# Antibody Fv variants against a Lar family restriction alleviation protein

The target was a restriction alleviation protein of the Lar family.

Target sequence: MSELKPCPMCGGAAFVGPLTRKRWFCECEECGVSMISQNDKQAAIDQWNRRAIPADQVLVPIDLFKRLLAHIEYDAAGAPSESTASDISDELRALLQP

Starting Fv, with VH and VL each numbered sequentially: VH: QVQLVQSGAEVKKPGASVKVSCKASGYTFTRYVIHWVRQAPGQGLEWIGYIYPGLGYTYYNQKFKNRVTMTRDTSTSTAYMELSRLRSEDTAVYYCARLTNSPGDSDIFFDIWGQGTTLTVSS VL: DIQMTQSPSSLSASVGDRVTITCKASQSLSDGDSDPLNWYQQKPGKAPKLLIYAASTLESGVPSRFSGSGSGTDFTLTISPVQAEDFATYYCQQDGDNDFTFGAGTKLELK

Structure prediction before any mutation:
Amino acid sequence: MSELKPCPMCGGAAFVGPLTRKRWFCECEECGVSMISQNDKQAAIDQWNRRAIPADQVLVPIDLFKRLLAHIEYDAAGAPSESTASDISDELRALLQP
Amino acid sequence: QVQLVQSGAEVKKPGASVKVSCKASGYTFTRYVIHWVRQAPGQGLEWIGYIYPGLGYTYYNQKFKNRVTMTRDTSTSTAYMELSRLRSEDTAVYYCARLTNSPGDSDIFFDIWGQGTTLTVSS
Amino acid sequence: DIQMTQSPSSLSASVGDRVTITCKASQSLSDGDSDPLNWYQQKPGKAPKLLIYAASTLESGVPSRFSGSGSGTDFTLTISPVQAEDFATYYCQQDGDNDFTFGAGTKLELK
Repeated sequence: MSELKPCPMCGGAAFVGPLTRKRWFCECEECGVSMISQNDKQAAIDQWNRRAIPADQVLVPIDLFKRLLAHIEYDAAGAPSESTASDISDELRALLQP
Repeated sequence: QVQLVQSGAEVKKPGASVKVSCKASGYTFTRYVIHWVRQAPGQGLEWIGYIYPGLGYTYYNQKFKNRVTMTRDTSTSTAYMELSRLRSEDTAVYYCARLTNSPGDSDIFFDIWGQGTTLTVSS
Repeated sequence: DIQMTQSPSSLSASVGDRVTITCKASQSLSDGDSDPLNWYQQKPGKAPKLLIYAASTLESGVPSRFSGSGSGTDFTLTISPVQAEDFATYYCQQDGDNDFTFGAGTKLELK
């Protein structure tokens, strides 16, 4: 049984309540975003909790992104490092594996 | 304290409209659905419809769908029900009631009721 | 729509009696886990008050002389023993598919 996660838009606390036995709403207590599901309570919670990433995108850890940016800037200044590039490449490749 | 306070009694002629208010206090207005129920003199309870204040989403009993409009004002925590083209059969006490918001799926009932608004429709 | 047939329409009793009020749904209310059938009490000039929800669960603060039973389509409210303050009208209510529906009511009167 899933718990109701924070708001997908602002991270604020969320709330779930009935309209009928077969219609439930979820609402952010902070920003007011809401949705209605036409199933049971758990179905509304599951739908609210869904955090889809577009199929043509992946999440990249901020530290990895910062190191990639630093490497690109270092290389543009004419001082490339092959071991640094290999480390970054290996980490990026790991993010793309299923 | 949690309460629903309704507007005062109304006397109307056939063909007119009435707008009844229901002011909520003591709880977060947008977290609870408000229903409207009426009771003709000497008769039972009749469900009219509901409004979800968060989105303003409404759902009406088919009997009233063409004559009822439910609205709300979140800044004043007030729900409204307007009934148009009044007939003598619309003479009744009109209640607003809060639907529960409890953990259980089967815990769905009207836990707080307004005091009622008497509407008399007569020529 | 689910119709609720409540019987009897009125009933006379003395303090101390056992009374039973029935409510029948036109189709099963069961959702596999529970029966979403509620019972309300209404006294003249007052709004209804919840007694029982989910067919048999007593609301907080309601005396144990009230009990609910039944499942599917057939439900009962039992008051035993009847007290002076119990003379009122009783309604069953379902919160089912499309509409919320009340029974027509049962008036419990002092014999």

All structures and binding effects described here were predicted by computation, and none was measured.

## Design 1: VH L99K and VL G96Y

VH L99 in CDR-H3 lay against target P18 and L19, while VL G96 in CDR-L3 grazed target R21. With lysine and tyrosine in their places, the design was predicted to bind about as well as the starting Fv, which remained the parent.

The lysine only brushed target L19, and the tyrosine found no lasting partner. Contacts with target R23 and the VL D95 salt bridge to target R21 disappeared, but VH N101 and VH S106 reached target W24, which may have compensated.

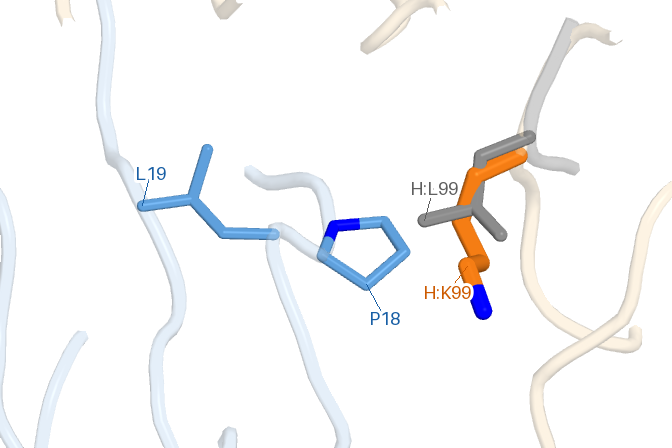
VH L99K beside target P18 and L19, with the old side chain gray, the new one orange and target residues blue. Throughout, dashed lines are the polar contacts of just the one model drawn; only those that persist from model to model count as bonds in the text.

## Design 2: VH R31L and VH Y52I

VH R31 in CDR-H1 touched target F15 and formed a salt bridge with target E29. VH Y52 in CDR-H2 met target L19, F25 and I36 and hydrogen-bonded to target E27. The double mutant was predicted to bind worse and was dropped.

It could not be placed reliably on the target. Neither new side chain can pair with a glutamate, a plausible cost, though the two effects were not separated.

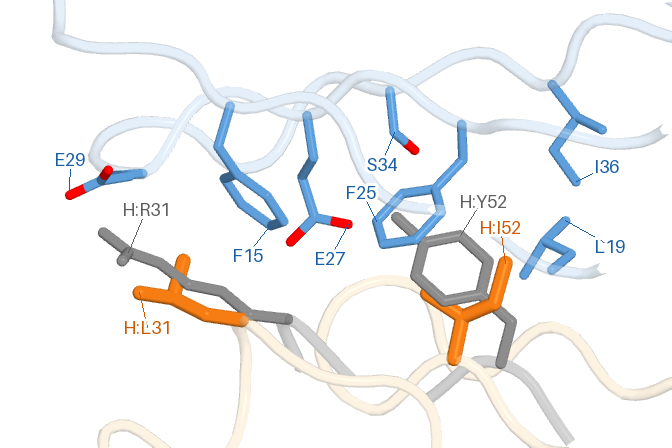
VH R31L and VH Y52I with target F15, L19, F25, E27 and E29.

## Design 3: VH P103Y and VL D95E

The backbone of VH P103 hydrogen-bonded to target K41, and VL D95 in CDR-L3 formed a salt bridge with target R21. Predicted binding hardly moved, so the parent stayed.

The tyrosine made no stable contact. The glutamate lay against target R21 with a backbone hydrogen bond, and VL N98 gained a hydrogen bond to target R23, perhaps offsetting the losses.

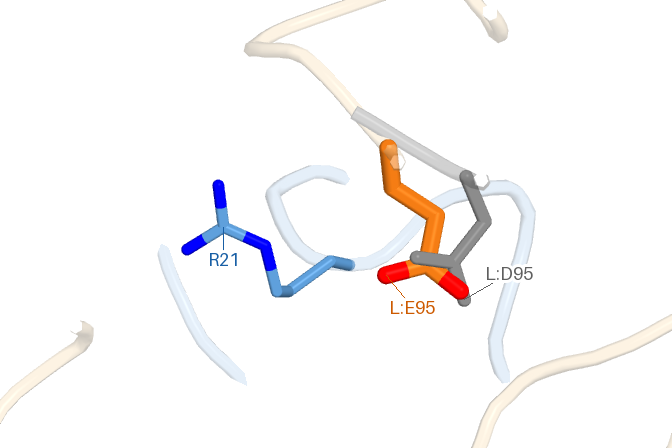
VL D95E next to target R21.

## Design 4: VH D105T

VH D105 in CDR-H3 made only glancing contact with target R21, W24 and K41. The threonine variant was predicted to bind better and became the parent.

VH T105 formed a backbone hydrogen bond with target K41, VH S106 settled against target W24, and VL S34 hydrogen-bonded to target R21. Removing a charge that had no salt-bridge partner may have let the loop sit more snugly.

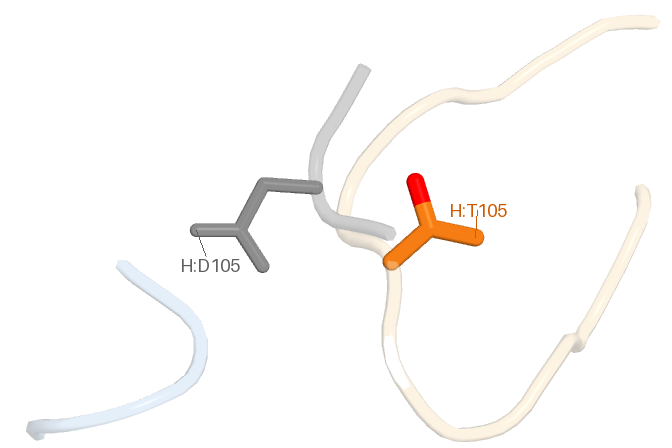
VH D105T, with the previous binder overlaid on the new pose and no target residue near enough to draw.

## Design 5: VH L99M and VL P36W

VH L99 contacted target P18 and L19, and VL P36 in CDR-L1 rested on target R21. Together, these mutations gave a design predicted to bind worse, and neither was kept.

Both new residues retained those partners, but target R21 lost its bonds to VL D31 and VL S34, and target T20 its bond to VL N98. This suggests that the bulky tryptophan disturbed the VL loops, although methionine may have contributed.

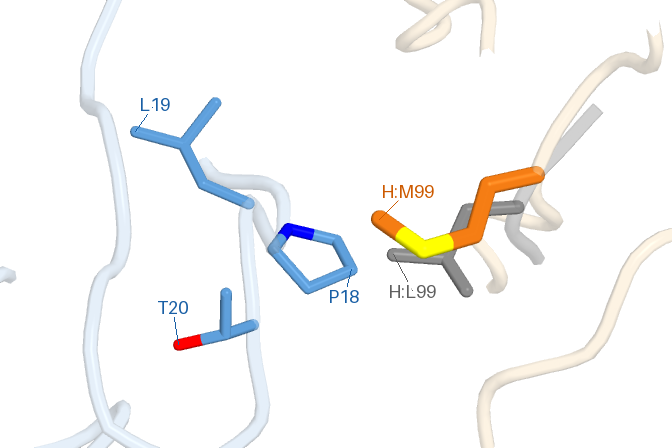
VH L99M with target P18, L19 and T20.

## Design 6: VL D95R

This mutation reversed the charge of VL D95, a salt-bridge partner of target R21. The result was predicted to bind worse than the parent and was set aside.

The new arginine sat close to target R21, so repulsion was the likely cause. VL D97 picked up bonds to target T20, R21 and K22, but VL S34 and VL N98 lost their hydrogen bonds to the same stretch.

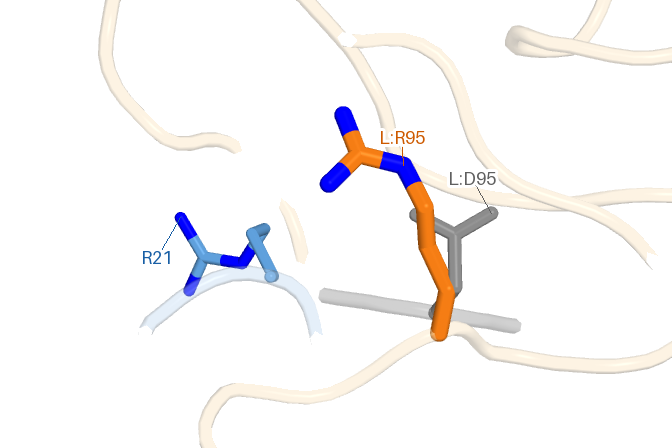
VL D95R beside target R21.

## Design 7: VH F109Y and VL N98T

VH F109 had no consistent contact with the target, whereas VL N98 hydrogen-bonded to target T20 and touched target R23. The prediction was essentially unchanged, and the parent was retained.

The tyrosine also stayed off the target, and the threonine merely skimmed target T20. A new salt bridge between VH D107 and target R21 may have balanced the lost hydrogen bond.

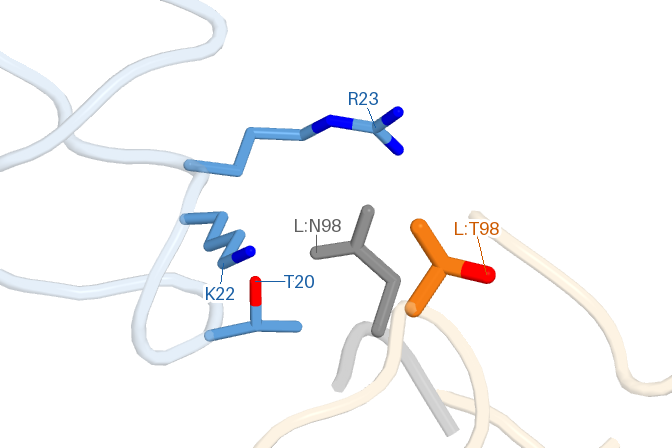
VL N98T near target T20, K22 and R23.

## Design 8: VH Y57W

VH Y57 in CDR-H2 lay across target L19 and I36. With tryptophan there, the Fv was predicted to bind better, and the mutation joined VH D105T in the parent.

The indole kept both partners and extended to target F25 and S34. VH L55 shifted from target S34 and I36 to E27, and VH I108 gained contact with target W24. The larger ring probably covered this mostly hydrophobic strand surface more fully.

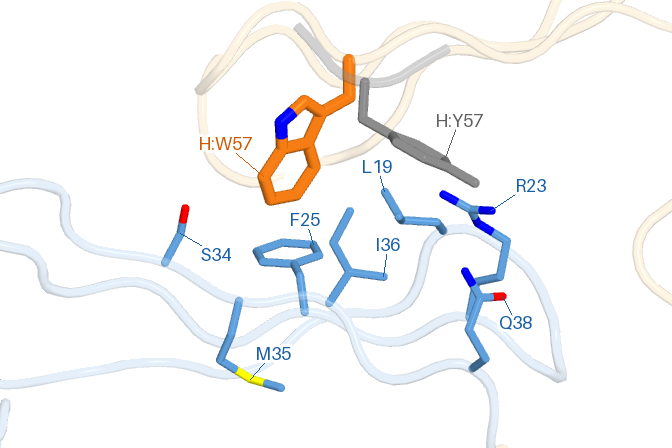
VH Y57W among target L19, F25, S34, M35 and I36.

## Design 9: VL D31Q

VL D31 in CDR-L1 touched target R21 and formed a salt bridge with it. Glutamine left predicted binding about level and was not carried forward.

It still touched target R21, while VL D95 took over the salt bridge and VL P36 lost contact. The arginine seemed able to use either nearby aspartate.

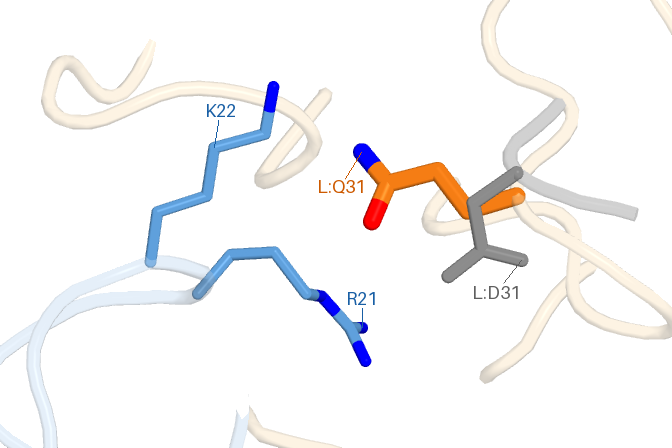
VL D31Q with target R21 and K22.

## Design 10: VH N101Y

VH N101 in CDR-H3 hydrogen-bonded to the backbone of target V16 and contacted target P18. The mutant was predicted to bind much like the parent, which stayed in place.

Tyrosine spread over target P18, W24 and K41, but the backbone hydrogen bonds from VH S102 and VH T105 to target K41 were lost. Added surface contact apparently made up for the missing polar bonds.

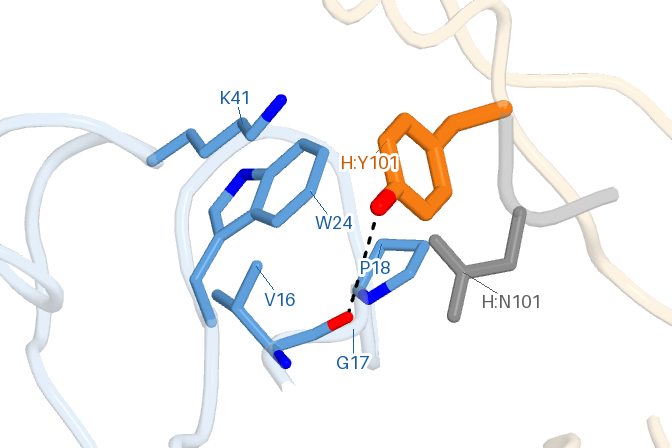
VH N101Y beside target V16, P18, W24 and K41.

## Design 11: VH S106Y and VL D95Y

VH S106 rested against target W24, and in this parent VL D95 only grazed target R21. Carrying both tyrosines, the design was predicted to bind worse and was discarded.

VH Y106 reached target M1, W24 and K41, while VL Y95 stayed marginal. Meanwhile VH W57 lost target L19 and F25. The added bulk may have shifted the Fv off that hydrophobic patch, though neither mutation was tested alone.

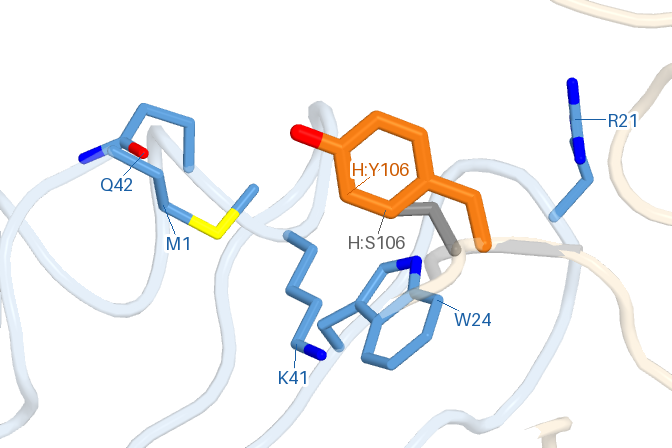
VH S106Y with target M1, R21, W24 and K41.

## Design 12: VH W57V and VH I108L

VH W57 covered target L19, F25, S34 and I36, and VH I108 in CDR-H3 sat among target P18, T20, R21 and W24. This variant was predicted to bind far worse, so the parent stood.

Valine reached only target I36, leucine lost target W24, and CDR-H3 hydrogen bonds to target V16 and K41 vanished. Thinner packing at both sites was a likely cause, with each mutation's share unknown.

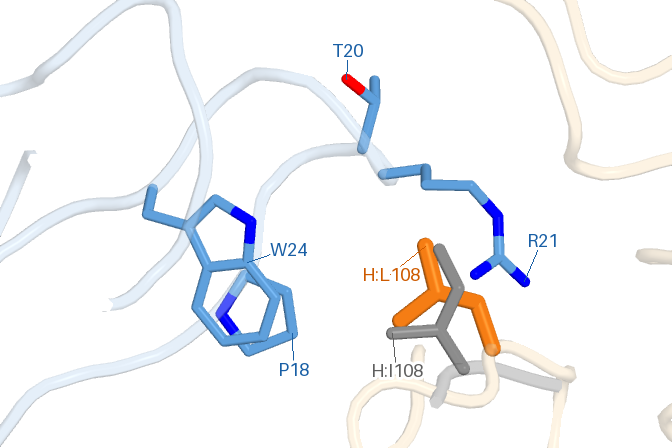
VH I108L among target P18, T20, R21 and W24.

## Design 13: VH Y50D

VH Y50 in CDR-H2 lay against target L19 and T20. Substituting aspartate produced an Fv predicted to bind worse, and the tyrosine was retained.

The short carboxylate scarcely reached target L19, T20 or R23 and formed no salt bridge with the arginine. Losing the ring while placing a charge near a leucine probably accounted for the decline.

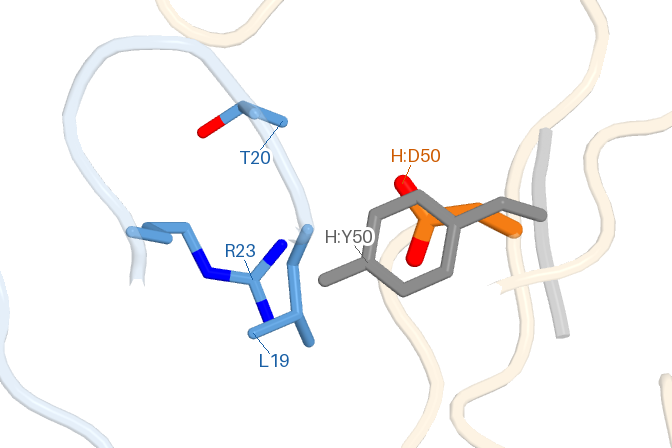
VH Y50D near target L19, T20 and R23.

## Design 14: VH W57F

Phenylalanine replaced VH W57, which spanned target L19, F25, S34 and I36. The design was predicted to bind worse and was not adopted.

Like the earlier tyrosine, it touched only target L19 and I36, and VH L55 moved back to target S34 and I36. An aromatic ring alone thus seemed insufficient to match the reach of the indole.

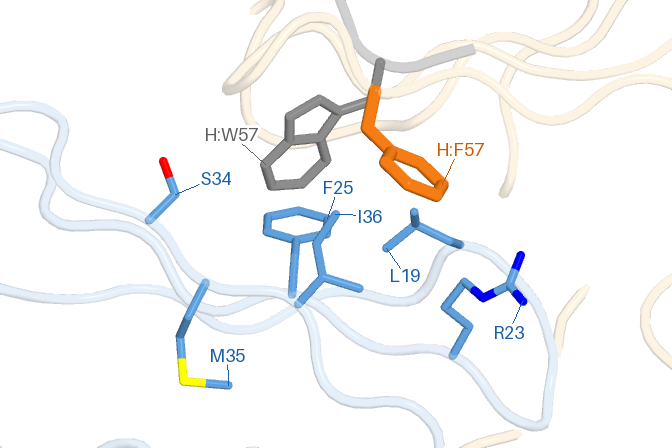
VH W57F with target L19, F25, S34 and I36.

## Design 15: VH Y52N and VH I108L

VH Y52 contacted target L19 and F25 and hydrogen-bonded to target E27, while VH I108 met target P18, T20, R21 and W24. The combination was predicted to bind far worse and was rejected.

The modelled complex was too uncertain for contacts to be read. Asparagine may have been too short to do the tyrosine's work, but VH I108L also featured in the steep decline of design 12, so either could have been responsible.

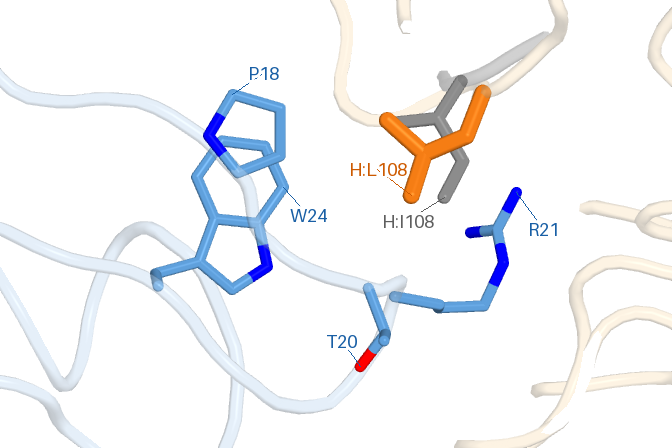
VH I108L beside target P18, T20, R21 and W24.

## Design 16: VH Y52K

Here VH Y52, the partner of target L19, F25 and E27, became lysine. No clear difference in binding was predicted, and the parent was kept.

Lysine still lay along target L19 and F25 and formed a salt bridge with target E27. VH W57 traded target L19 for M35. A long nonpolar stem with a donor at its tip could apparently stand in for tyrosine, a combination that isoleucine and asparagine lack.

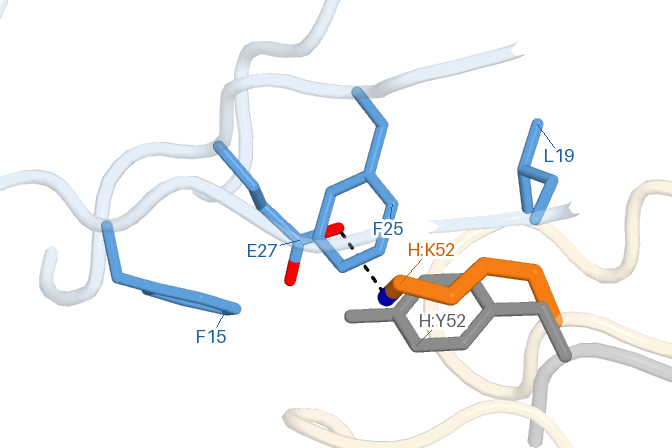
VH Y52K with target F15, L19, F25 and E27.

## Design 17: VH Y50Q and VH W57F

VH Y50 touched target L19 and T20, and VH W57 covered target L19, F25, S34 and I36. Relative to the parent, the double mutant was predicted to bind worse, and it went no further.

Glutamine contacted target L19 and hydrogen-bonded to its backbone, while phenylalanine again missed target F25 and S34. VH W57F alone had already lowered predicted binding, so the effect of glutamine remained unclear.

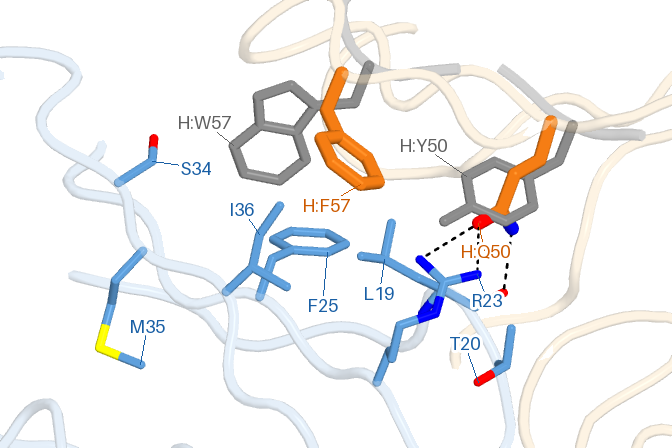
VH Y50Q and VH W57F with target L19, T20, F25, S34 and I36.

## Design 18: VH V33A and VH S102P

VH V33 in CDR-H1 touched target L19, and VH S102 in CDR-H3 made a backbone hydrogen bond with target K41. This design was predicted to bind better, and both mutations were kept.

Alanine still contacted target L19, while proline only brushed target K41. VH N101 gave up its bond to target V16, hydrogen-bonded to target K41 and met target W24. Alanine may have eased crowding, or proline may have stiffened the loop, but the contacts did not settle which mattered.

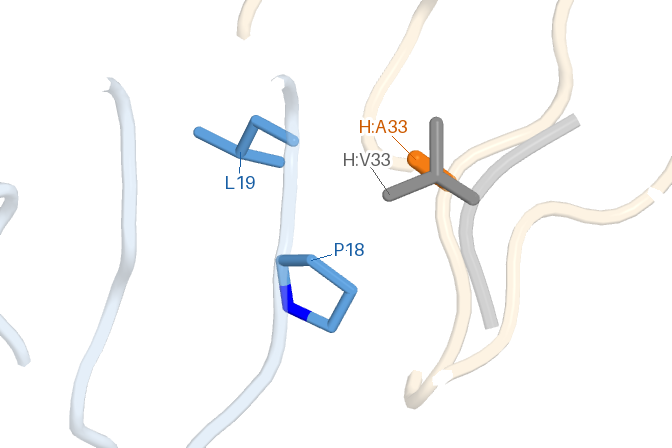
VH V33A beside target P18 and L19.

## VH V33A, Y57W, S102P and D105T together

Design 18 was the best overall and was predicted to bind far better than the starting Fv, with a confidently modelled interface. VL was unchanged.

Final sequence: VH: QVQLVQSGAEVKKPGASVKVSCKASGYTFTRYAIHWVRQAPGQGLEWIGYIYPGLGWTYYNQKFKNRVTMTRDTSTSTAYMELSRLRSEDTAVYYCARLTNPPGTSDIFFDIWGQGTTLTVSS VL: DIQMTQSPSSLSASVGDRVTITCKASQSLSDGDSDPLNWYQQKPGKAPKLLIYAASTLESGVPSRFSGSGSGTDFTLTISPVQAEDFATYYCQQDGDNDFTFGAGTKLELK

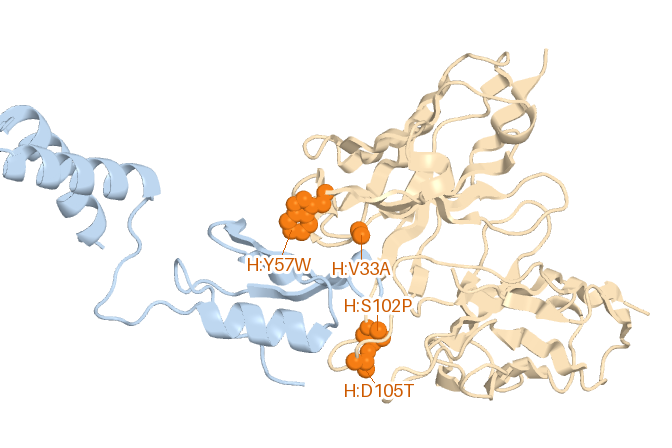
The whole final complex, with the target pale blue, the Fv pale orange and the mutated side chains as orange spheres.

## What the predictions favored

The predictions favored broad hydrophobic cover of target P18, L19, F25 and I36. Tryptophan at VH 57 outperformed tyrosine and phenylalanine, and tyrosine at VH 50 outperformed aspartate. VH 52 suited tyrosine or lysine, both able to lie along target L19 and F25 while bonding to target E27. VH L99 and VH I108 covered target P18, and VH R31 paired with target E29.

CDR-H3, near target W24 and K41, fared better with threonine than aspartate at VH 105. Proline at VH 102 and alanine at VH 33 were supported only as a pair. Target R21 appeared to suit a nearby acidic residue, at VL 95 or VL 31.

The clearest things to avoid were a smaller side chain at VH 57, aspartate at VH 50 and arginine at VL 95. VH I108L, short replacements at VH 52 and large aromatics at VL 36, VL 95 or VH 106 also accompanied poorer predicted binding, although only in double mutants.